Q: The target is a DUF4248 domain-containing protein from Bacteroidota, possibly one domain of it: MMPIIFDDEQLPKVKAYYKYELAEMYCVCTKTFSAWIHMYFEELQQFGYTKHTKLLRPEIVKFLFERLGEP

The starting binder is an antibody Fv: VH: EVQLVQSGAEVKKPGSSVKVSCKASGYIKRIGILSWVRQAPGQGLEWMGEINNLDGTIYYAQKFQGRVTITADESTSTAYMELSSLRSEDTAVYYCARTIGVRTKALGYWGQGTLVTVSS VL: NFMLTQPHSVSESPGKTVTISCTRSSGSIRSNDVQWYQQRPGSAPTTVIYRNSRRFSGVPDRFSGSIDSSSNSASLTISGLKTEDEADYYCQSYDSSINYVVFGGGTKLTVL

Folding the sequences together gives this model.
Amino acid sequence: MMPIIFDDEQLPKVKAYYKYELAEMYCVCTKTFSAWIHMYFEELQQFGYTKHTKLLRPEIVKFLFERLGEP
Amino acid sequence: EVQLVQSGAEVKKPGSSVKVSCKASGYIKRIGILSWVRQAPGQGLEWMGEINNLDGTIYYAQKFQGRVTITADESTSTAYMELSSLRSEDTAVYYCARTIGVRTKALGYWGQGTLVTVSS
Amino acid sequence: NFMLTQPHSVSESPGKTVTISCTRSSGSIRSNDVQWYQQRPGSAPTTVIYRNSRRFSGVPDRFSGSIDSSSNSASLTISGLKTEDEADYYCQSYDSSINYVVFGGGTKLTVL
């Protein structure tokens, strides 16, 4: 699996990612990443997020980059 | 707009403890990943530790291990740093700072600072 | 463990360009991204550059950052200097091997 290419001069692009792809970008396992985003579960529900969501839409990704910090 | 608001200045005696608070408000109202950084008068910035309140992970700089305790309370959106067994060299401004880059530990939002003066 | 070394002070006239260096003592400057902070007298630090070269929100484009593998250093460059740029500047990186945030010693910029 080829992760999102990441270099010193570029921000990660705000686009749709699978949860496991974001976890890889943050260098954590998917279980840890899911625990992190659970802290924002109430806010994420307004974007249609559920505990079964695997593909994170761009608005969720933007929210996470702003709230968690960039990977 | 002020996003991290810290508690007020304190004057302490050697051997006592201090607990500085840092309240997240506005658009970033959750604590997230937060560092404590201090600055002695006329000196540079010195990292003390961080809390990742997303998973409960805490790291302390070795220099402060055993004297510093970092905690957080998401119900009040407030983080705390407590430094015990104070000495005169602990006189400094103490800052909280919010991480904006998880792998880089880049700090993006800084509290206004809390002056702690330790005098005999 | 590595350290970051900055010149103690630099000075330059308004309208000119200044570069502040940040040299890493061991391991490659490319291994861990470099951030830059500005601290005006009596104020908290503010973030200028992160990820070596990215400007933080609201930072003018006359501030730029770069790294150089041959000198094992990072640089903060400020063009079109203004008197308001007079401040202390700190570089920062992260030593992930020991989970430690490393700051440089700071550079006092004087605008004459």

What does the site look like?

A: The target's helices offer Tyr26, Trp36, Met39, Tyr40, Arg67 and Leu68 to the heavy chain. Its acidic loop around Asp8 and Glu9 faces the light chain, and its tail, ending in Glu70 and Pro71, meets both. Numbering is sequential along each chain and follows no antibody scheme. Every structure and binding outcome here comes from computation rather than measurement.

Q: What does heavy-chain D55F do in CDR-H2?

A: It is predicted to bind far worse than the start. Heavy-chain Asp55 rests against target Trp36 and hydrogen-bonds to it. Phenylalanine cannot accept that bond and needs more room, but the variant has no reliable pose to confirm either cause.

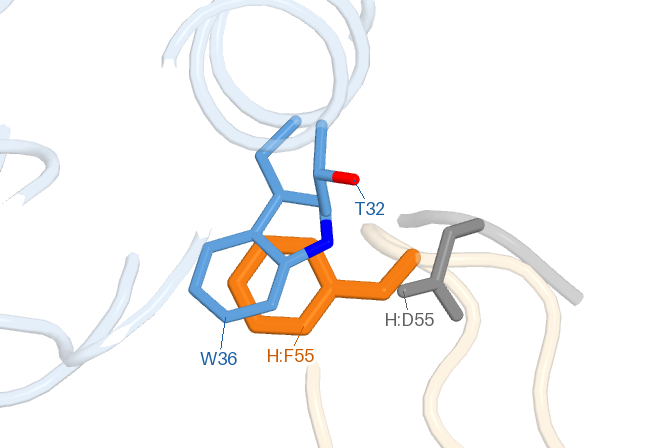
Heavy-chain D55F overlaid on the earlier pose near target Thr32 and Trp36, with the old side chain gray, the new orange and target residues blue. Throughout, dashed lines are the polar contacts of just the one model drawn; some don't hold up in repeat predictions, and the text doesn't count them.

Q: What about heavy-chain D55W+G101S with light-chain R51I?

A: The calculation strongly disfavors it and finds no dependable placement. Besides losing the aspartate, it gives up light-chain Arg51 in CDR-L2, which forms a salt bridge with target Glu70 and bonds to the Pro71 backbone. No single edit can be blamed.

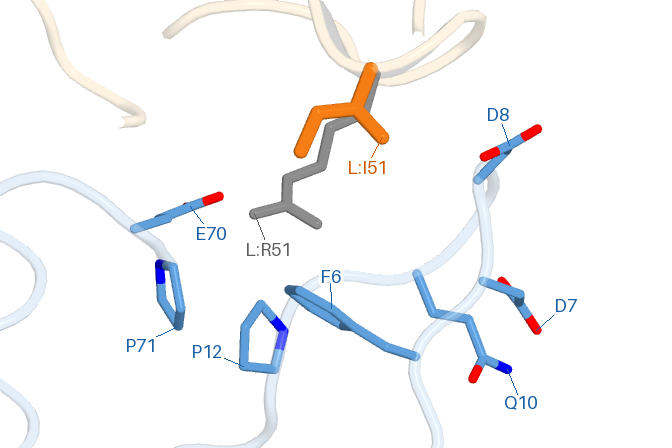
Light-chain R51I on the earlier pose, near target Phe6, Glu70 and Pro71.

Q: And heavy-chain V102M with light-chain R51K+R54V?

A: This is a far poorer predicted binder, with an uncertain pose. In the start, heavy-chain Val102 nestles against target Tyr26 and Trp36, and light-chain Arg54 against target Leu11. Lysine preserves the charge of light-chain Arg51 with less reach, but the edits' effects cannot be separated.

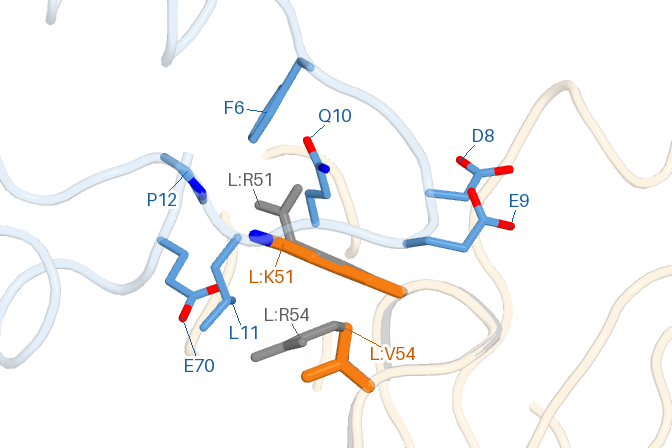
Light-chain R51K+R54V on the earlier pose, near target Leu11 and Glu70.

Q: How does heavy-chain G101S fare alone?

A: It is predicted to bind better and becomes the running best. The CDR-H3 glycine only grazes target Gly69 and Glu70, whereas serine hydrogen-bonds to the Pro71 backbone. A small hydroxyl group seems to suit the tail, although heavy-chain Arg103 loses contact with that proline.

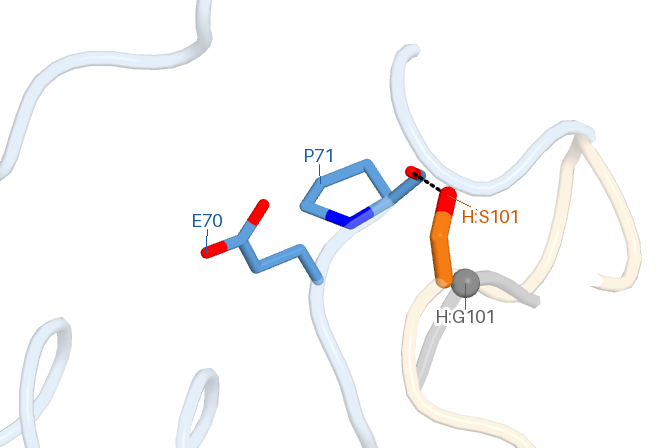
Heavy-chain G101S beside target Glu70 and Pro71.

Q: What happens with heavy-chain L54P?

A: Predicted binding is about level, so leucine stays. Both residues touch target Trp36 and Met39 from CDR-H2, and proline trades Leu68 for Tyr40. Contacts in CDR-H1 are both gained and lost, and the exchanges may cancel.

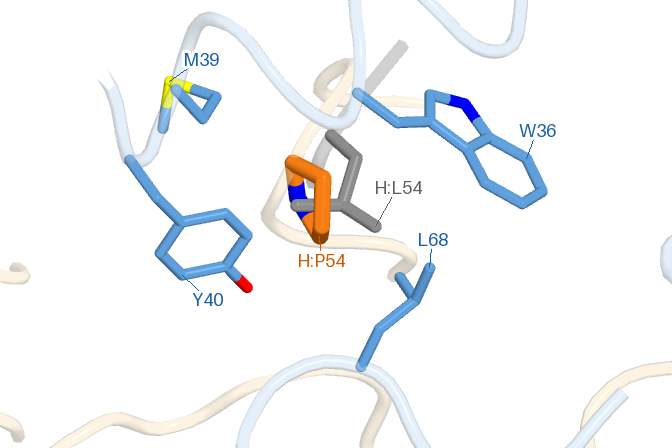
Heavy-chain L54P among target Trp36, Met39, Tyr40 and Leu68.

Q: And heavy-chain I28T, in CDR-H1?

A: The calculation has no clear preference, and the edit is dropped. Isoleucine skims target Glu66 and Arg67, and threonine skims only Arg67, so little seems at stake. Heavy-chain Leu54 loses contact with target Met39 without evident cost.

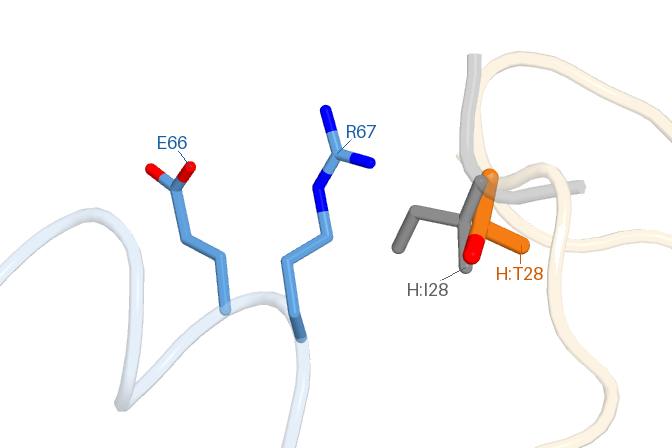
Heavy-chain I28T near target Glu66 and Arg67.

Q: What of heavy-chain K29D+L54Y with light-chain R30A?

A: The calculation favors it, and all three edits join the running best. Heavy-chain Tyr54 keeps leucine's contacts with target Trp36, Met39 and Leu68, adds Tyr40, and hydrogen-bonds to both Tyr40 and the Arg67 backbone. A ring with a polar tip plausibly suits this patch. The other edited positions make no lasting target contact before or after, but tyrosine's share is not isolated.

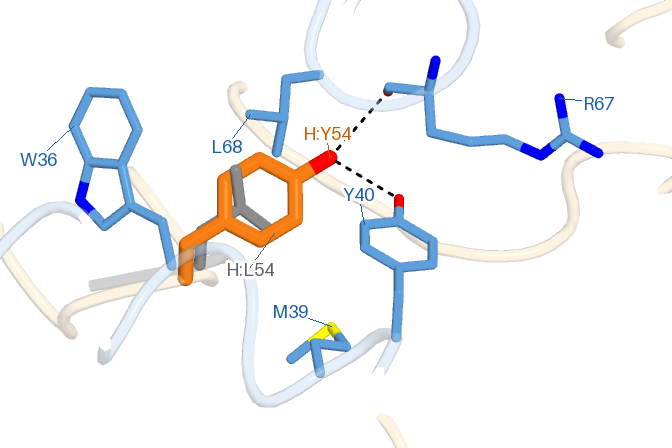
Heavy-chain L54Y among target Trp36, Met39, Tyr40, Arg67 and Leu68.

Q: How about heavy-chain S101I with light-chain R51F+R54Y?

A: It is predicted to bind far worse. The new side chains can supply neither heavy-chain Ser101's bond to target Pro71 nor light-chain Arg51's salt bridge to target Glu70. Either loss could matter, though there is no trustworthy pose to inspect.

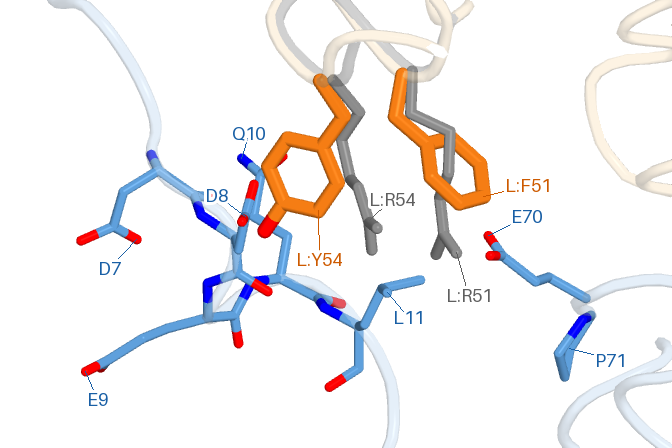
Light-chain R51F+R54Y on the earlier pose, near target Asp8, Leu11 and Glu70.

Q: What does heavy-chain R103Y do?

A: This CDR-H3 edit alone makes a far poorer predicted binder. Arginine lies along target Tyr26, Cys27 and Pro71. A rigid, neutral ring may fit badly where a flexible cation sits, but the variant cannot be placed with confidence.

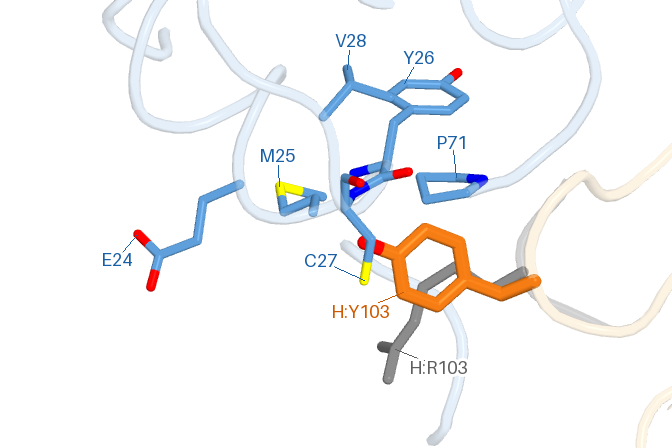
Heavy-chain R103Y on the earlier pose, near target Tyr26, Cys27 and Pro71.

Q: And light-chain D33I, in CDR-L1?

A: It is predicted to bind far better and becomes the running best. The aspartate has no steady partner, and in the start it sits near the like charge of target Asp8. Isoleucine settles against target Asp8 and Glu9. Heavy-chain Arg103 also reaches target Asp8, while heavy-chain Val102 gains packing and a backbone hydrogen bond with target Pro71. Removing a negative charge probably lets the acidic loop approach.

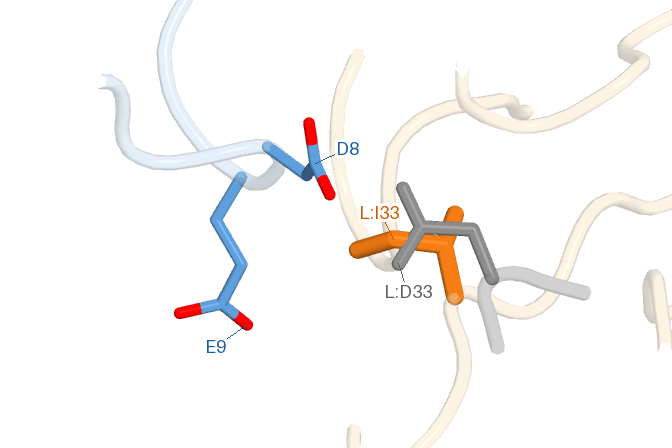
Light-chain D33I beside target Asp8 and Glu9.

Q: What about heavy-chain I100V?

A: Predicted binding hardly moves, and isoleucine stays. Either residue bonds backbone to backbone with target Glu70, an interaction that does not need the longer side chain.

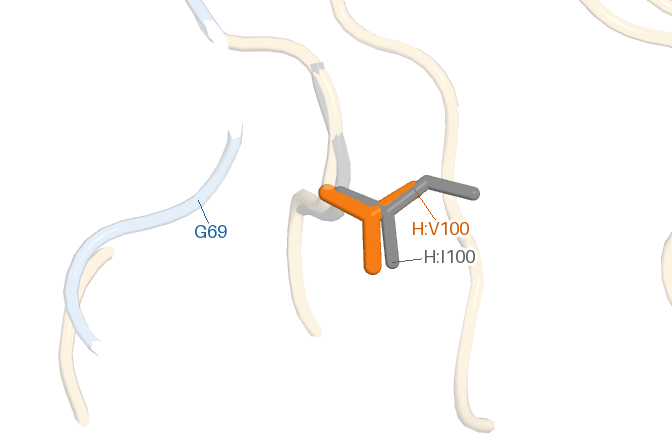
Heavy-chain I100V near target Gly69.

Q: How does light-chain R54Y fare alone?

A: It is a comparable predicted binder and is not kept. Tyrosine retains the hydrogen bond to target Gln10 and the contact with Leu11, exchanging a bond to the Glu9 backbone for packing against Gln10. This suggests the other edits caused the earlier setback involving R54Y, though the background differs.

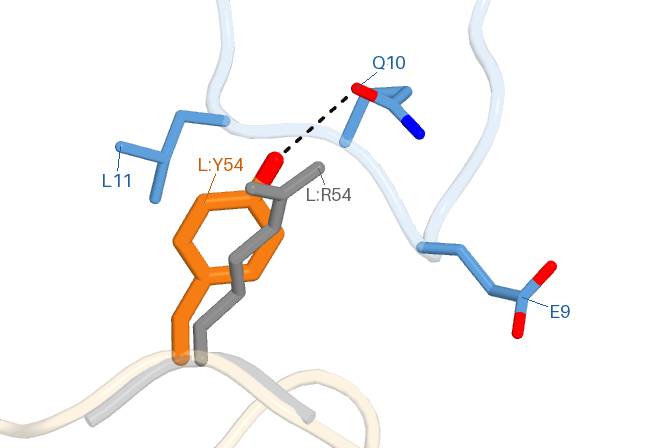
Light-chain R54Y beside target Glu9, Gln10 and Leu11.

Q: And the framework edit, light-chain Y50H?

A: The calculation rates it about equal, so tyrosine remains. Histidine gives up a hydrogen bond and close contact with target Glu70. New interactions elsewhere may compensate, including a salt bridge from heavy-chain Asp29 to target Arg67.

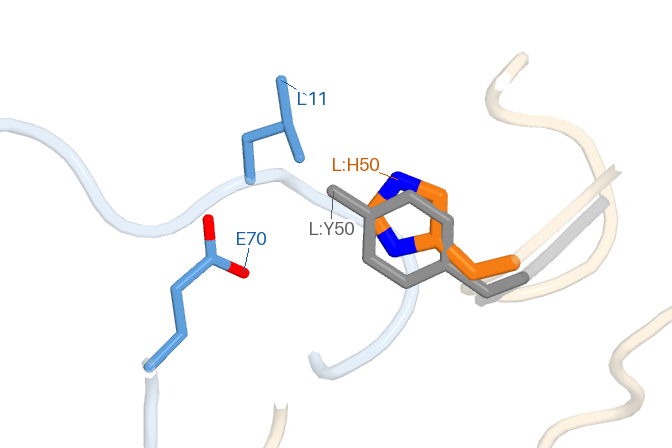
Light-chain Y50H near target Leu11 and Glu70.

Q: What happens with light-chain I33T?

A: It is predicted to bind about as well, and isoleucine stays. Threonine touches target Asp8 but loses Glu9, while CDR-H1 gains bonds to target Arg67. Since a smaller, polar residue serves, the benefit of D33I probably owes more to removing charge than to adding hydrophobic surface.

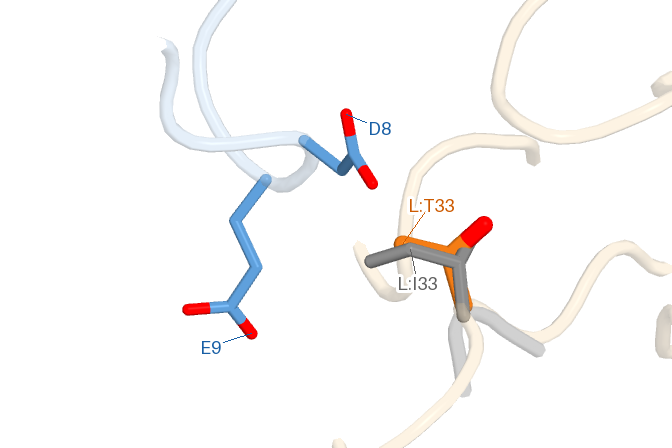
Light-chain I33T beside target Asp8 and Glu9.

Q: What about light-chain R51G?

A: It is strongly disfavored by the calculation. In the running best, this arginine spans the target's loop and tail, bonding to the Asp8 and Pro71 backbones and pairing with Glu70. Glycine keeps none of this, and heavy-chain Val102 loses target Pro71. Light-chain Arg54 takes up a salt bridge to target Glu70, so that charge pair alone appears insufficient.

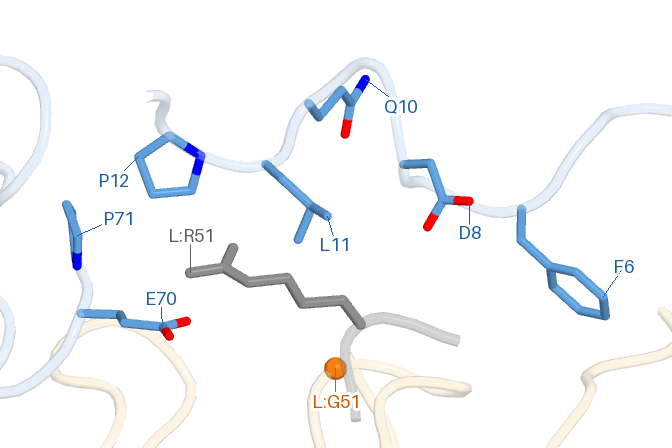
Light-chain R51G near target Asp8, Leu11, Glu70 and Pro71.

Q: And heavy-chain S101Y?

A: This variant is a poorer predicted binder. Tyrosine gains hydrogen bonds to target Asp8 and touches Pro71, but serine's bond to that proline disappears. Heavy-chain Val102 also loses target Pro71, and heavy-chain Arg103 its packing against target Asp8. The ring's bulk seems to cost its neighbors more than its own contacts repay.

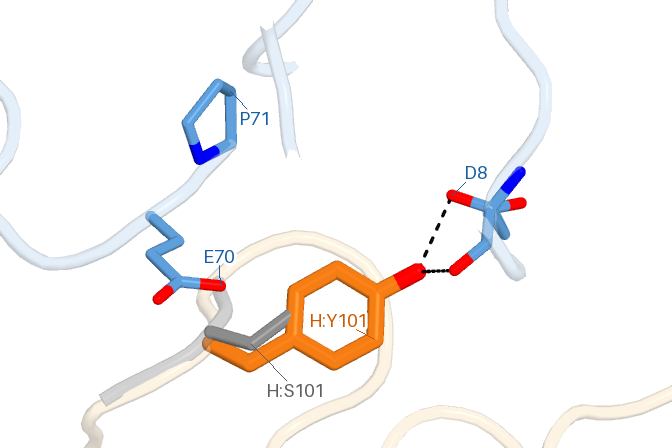
Heavy-chain S101Y among target Asp8, Glu70 and Pro71.

Q: What does light-chain R51S do?

A: It is predicted to bind far worse. Serine merely brushes target Asp8, with no substitute for arginine's salt bridge or backbone bonds, and CDR-H3 again loses contacts with target Pro71 and Asp8. A short, neutral side chain apparently cannot join loop and tail.

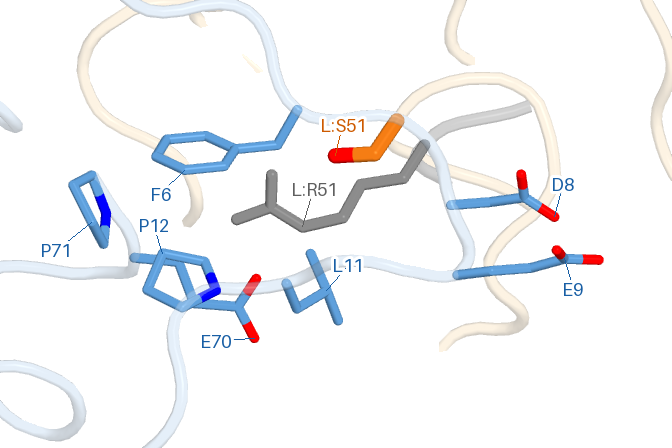
Light-chain R51S near target Asp8, Glu9, Glu70 and Pro71.

Q: Which design is best overall?

A: It carries heavy-chain K29D+L54Y+G101S and light-chain R30A+D33I. It is predicted to bind far better than the start, with a confidently modelled interface: VH: EVQLVQSGAEVKKPGSSVKVSCKASGYIDRIGILSWVRQAPGQGLEWMGEINNYDGTIYYAQKFQGRVTITADESTSTAYMELSSLRSEDTAVYYCARTISVRTKALGYWGQGTLVTVSS VL: NFMLTQPHSVSESPGKTVTISCTRSSGSIASNIVQWYQQRPGSAPTTVIYRNSRRFSGVPDRFSGSIDSSSNSASLTISGLKTEDEADYYCQSYDSSINYVVFGGGTKLTVL

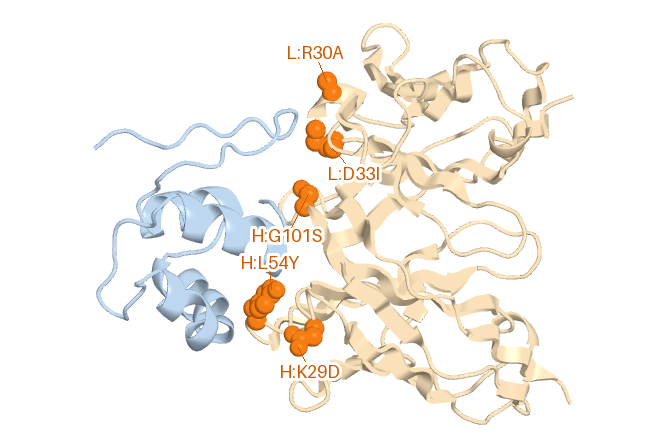
The whole final complex, with the target pale blue, the binder pale orange and side chains that differ from the start as orange spheres.

Q: What does this target want from a binder?

A: At the acidic loop and tail, the predictions favor long, positive side chains: light-chain Arg51 pairs with target Glu70, and heavy-chain Arg103 with target Asp8 in the final model. Nearby they favor a neutral residue at light-chain position 33, either isoleucine or threonine, and a small hydrogen-bonding serine at heavy-chain position 101, flanked by backbone bonds to the tail.

On the helices, they favor heavy-chain Asp55 against target Trp36 and a residue that packs well at heavy-chain position 54. Tyrosine looks best there, though it arrives with other edits. Heavy-chain positions 28 and 100 and light-chain positions 50 and 54 tolerate the single edits tried.

The predictions argue against a negative charge facing target Asp8, shrinking light-chain Arg51, and aromatic replacements at heavy-chain positions 55, 101 and 103.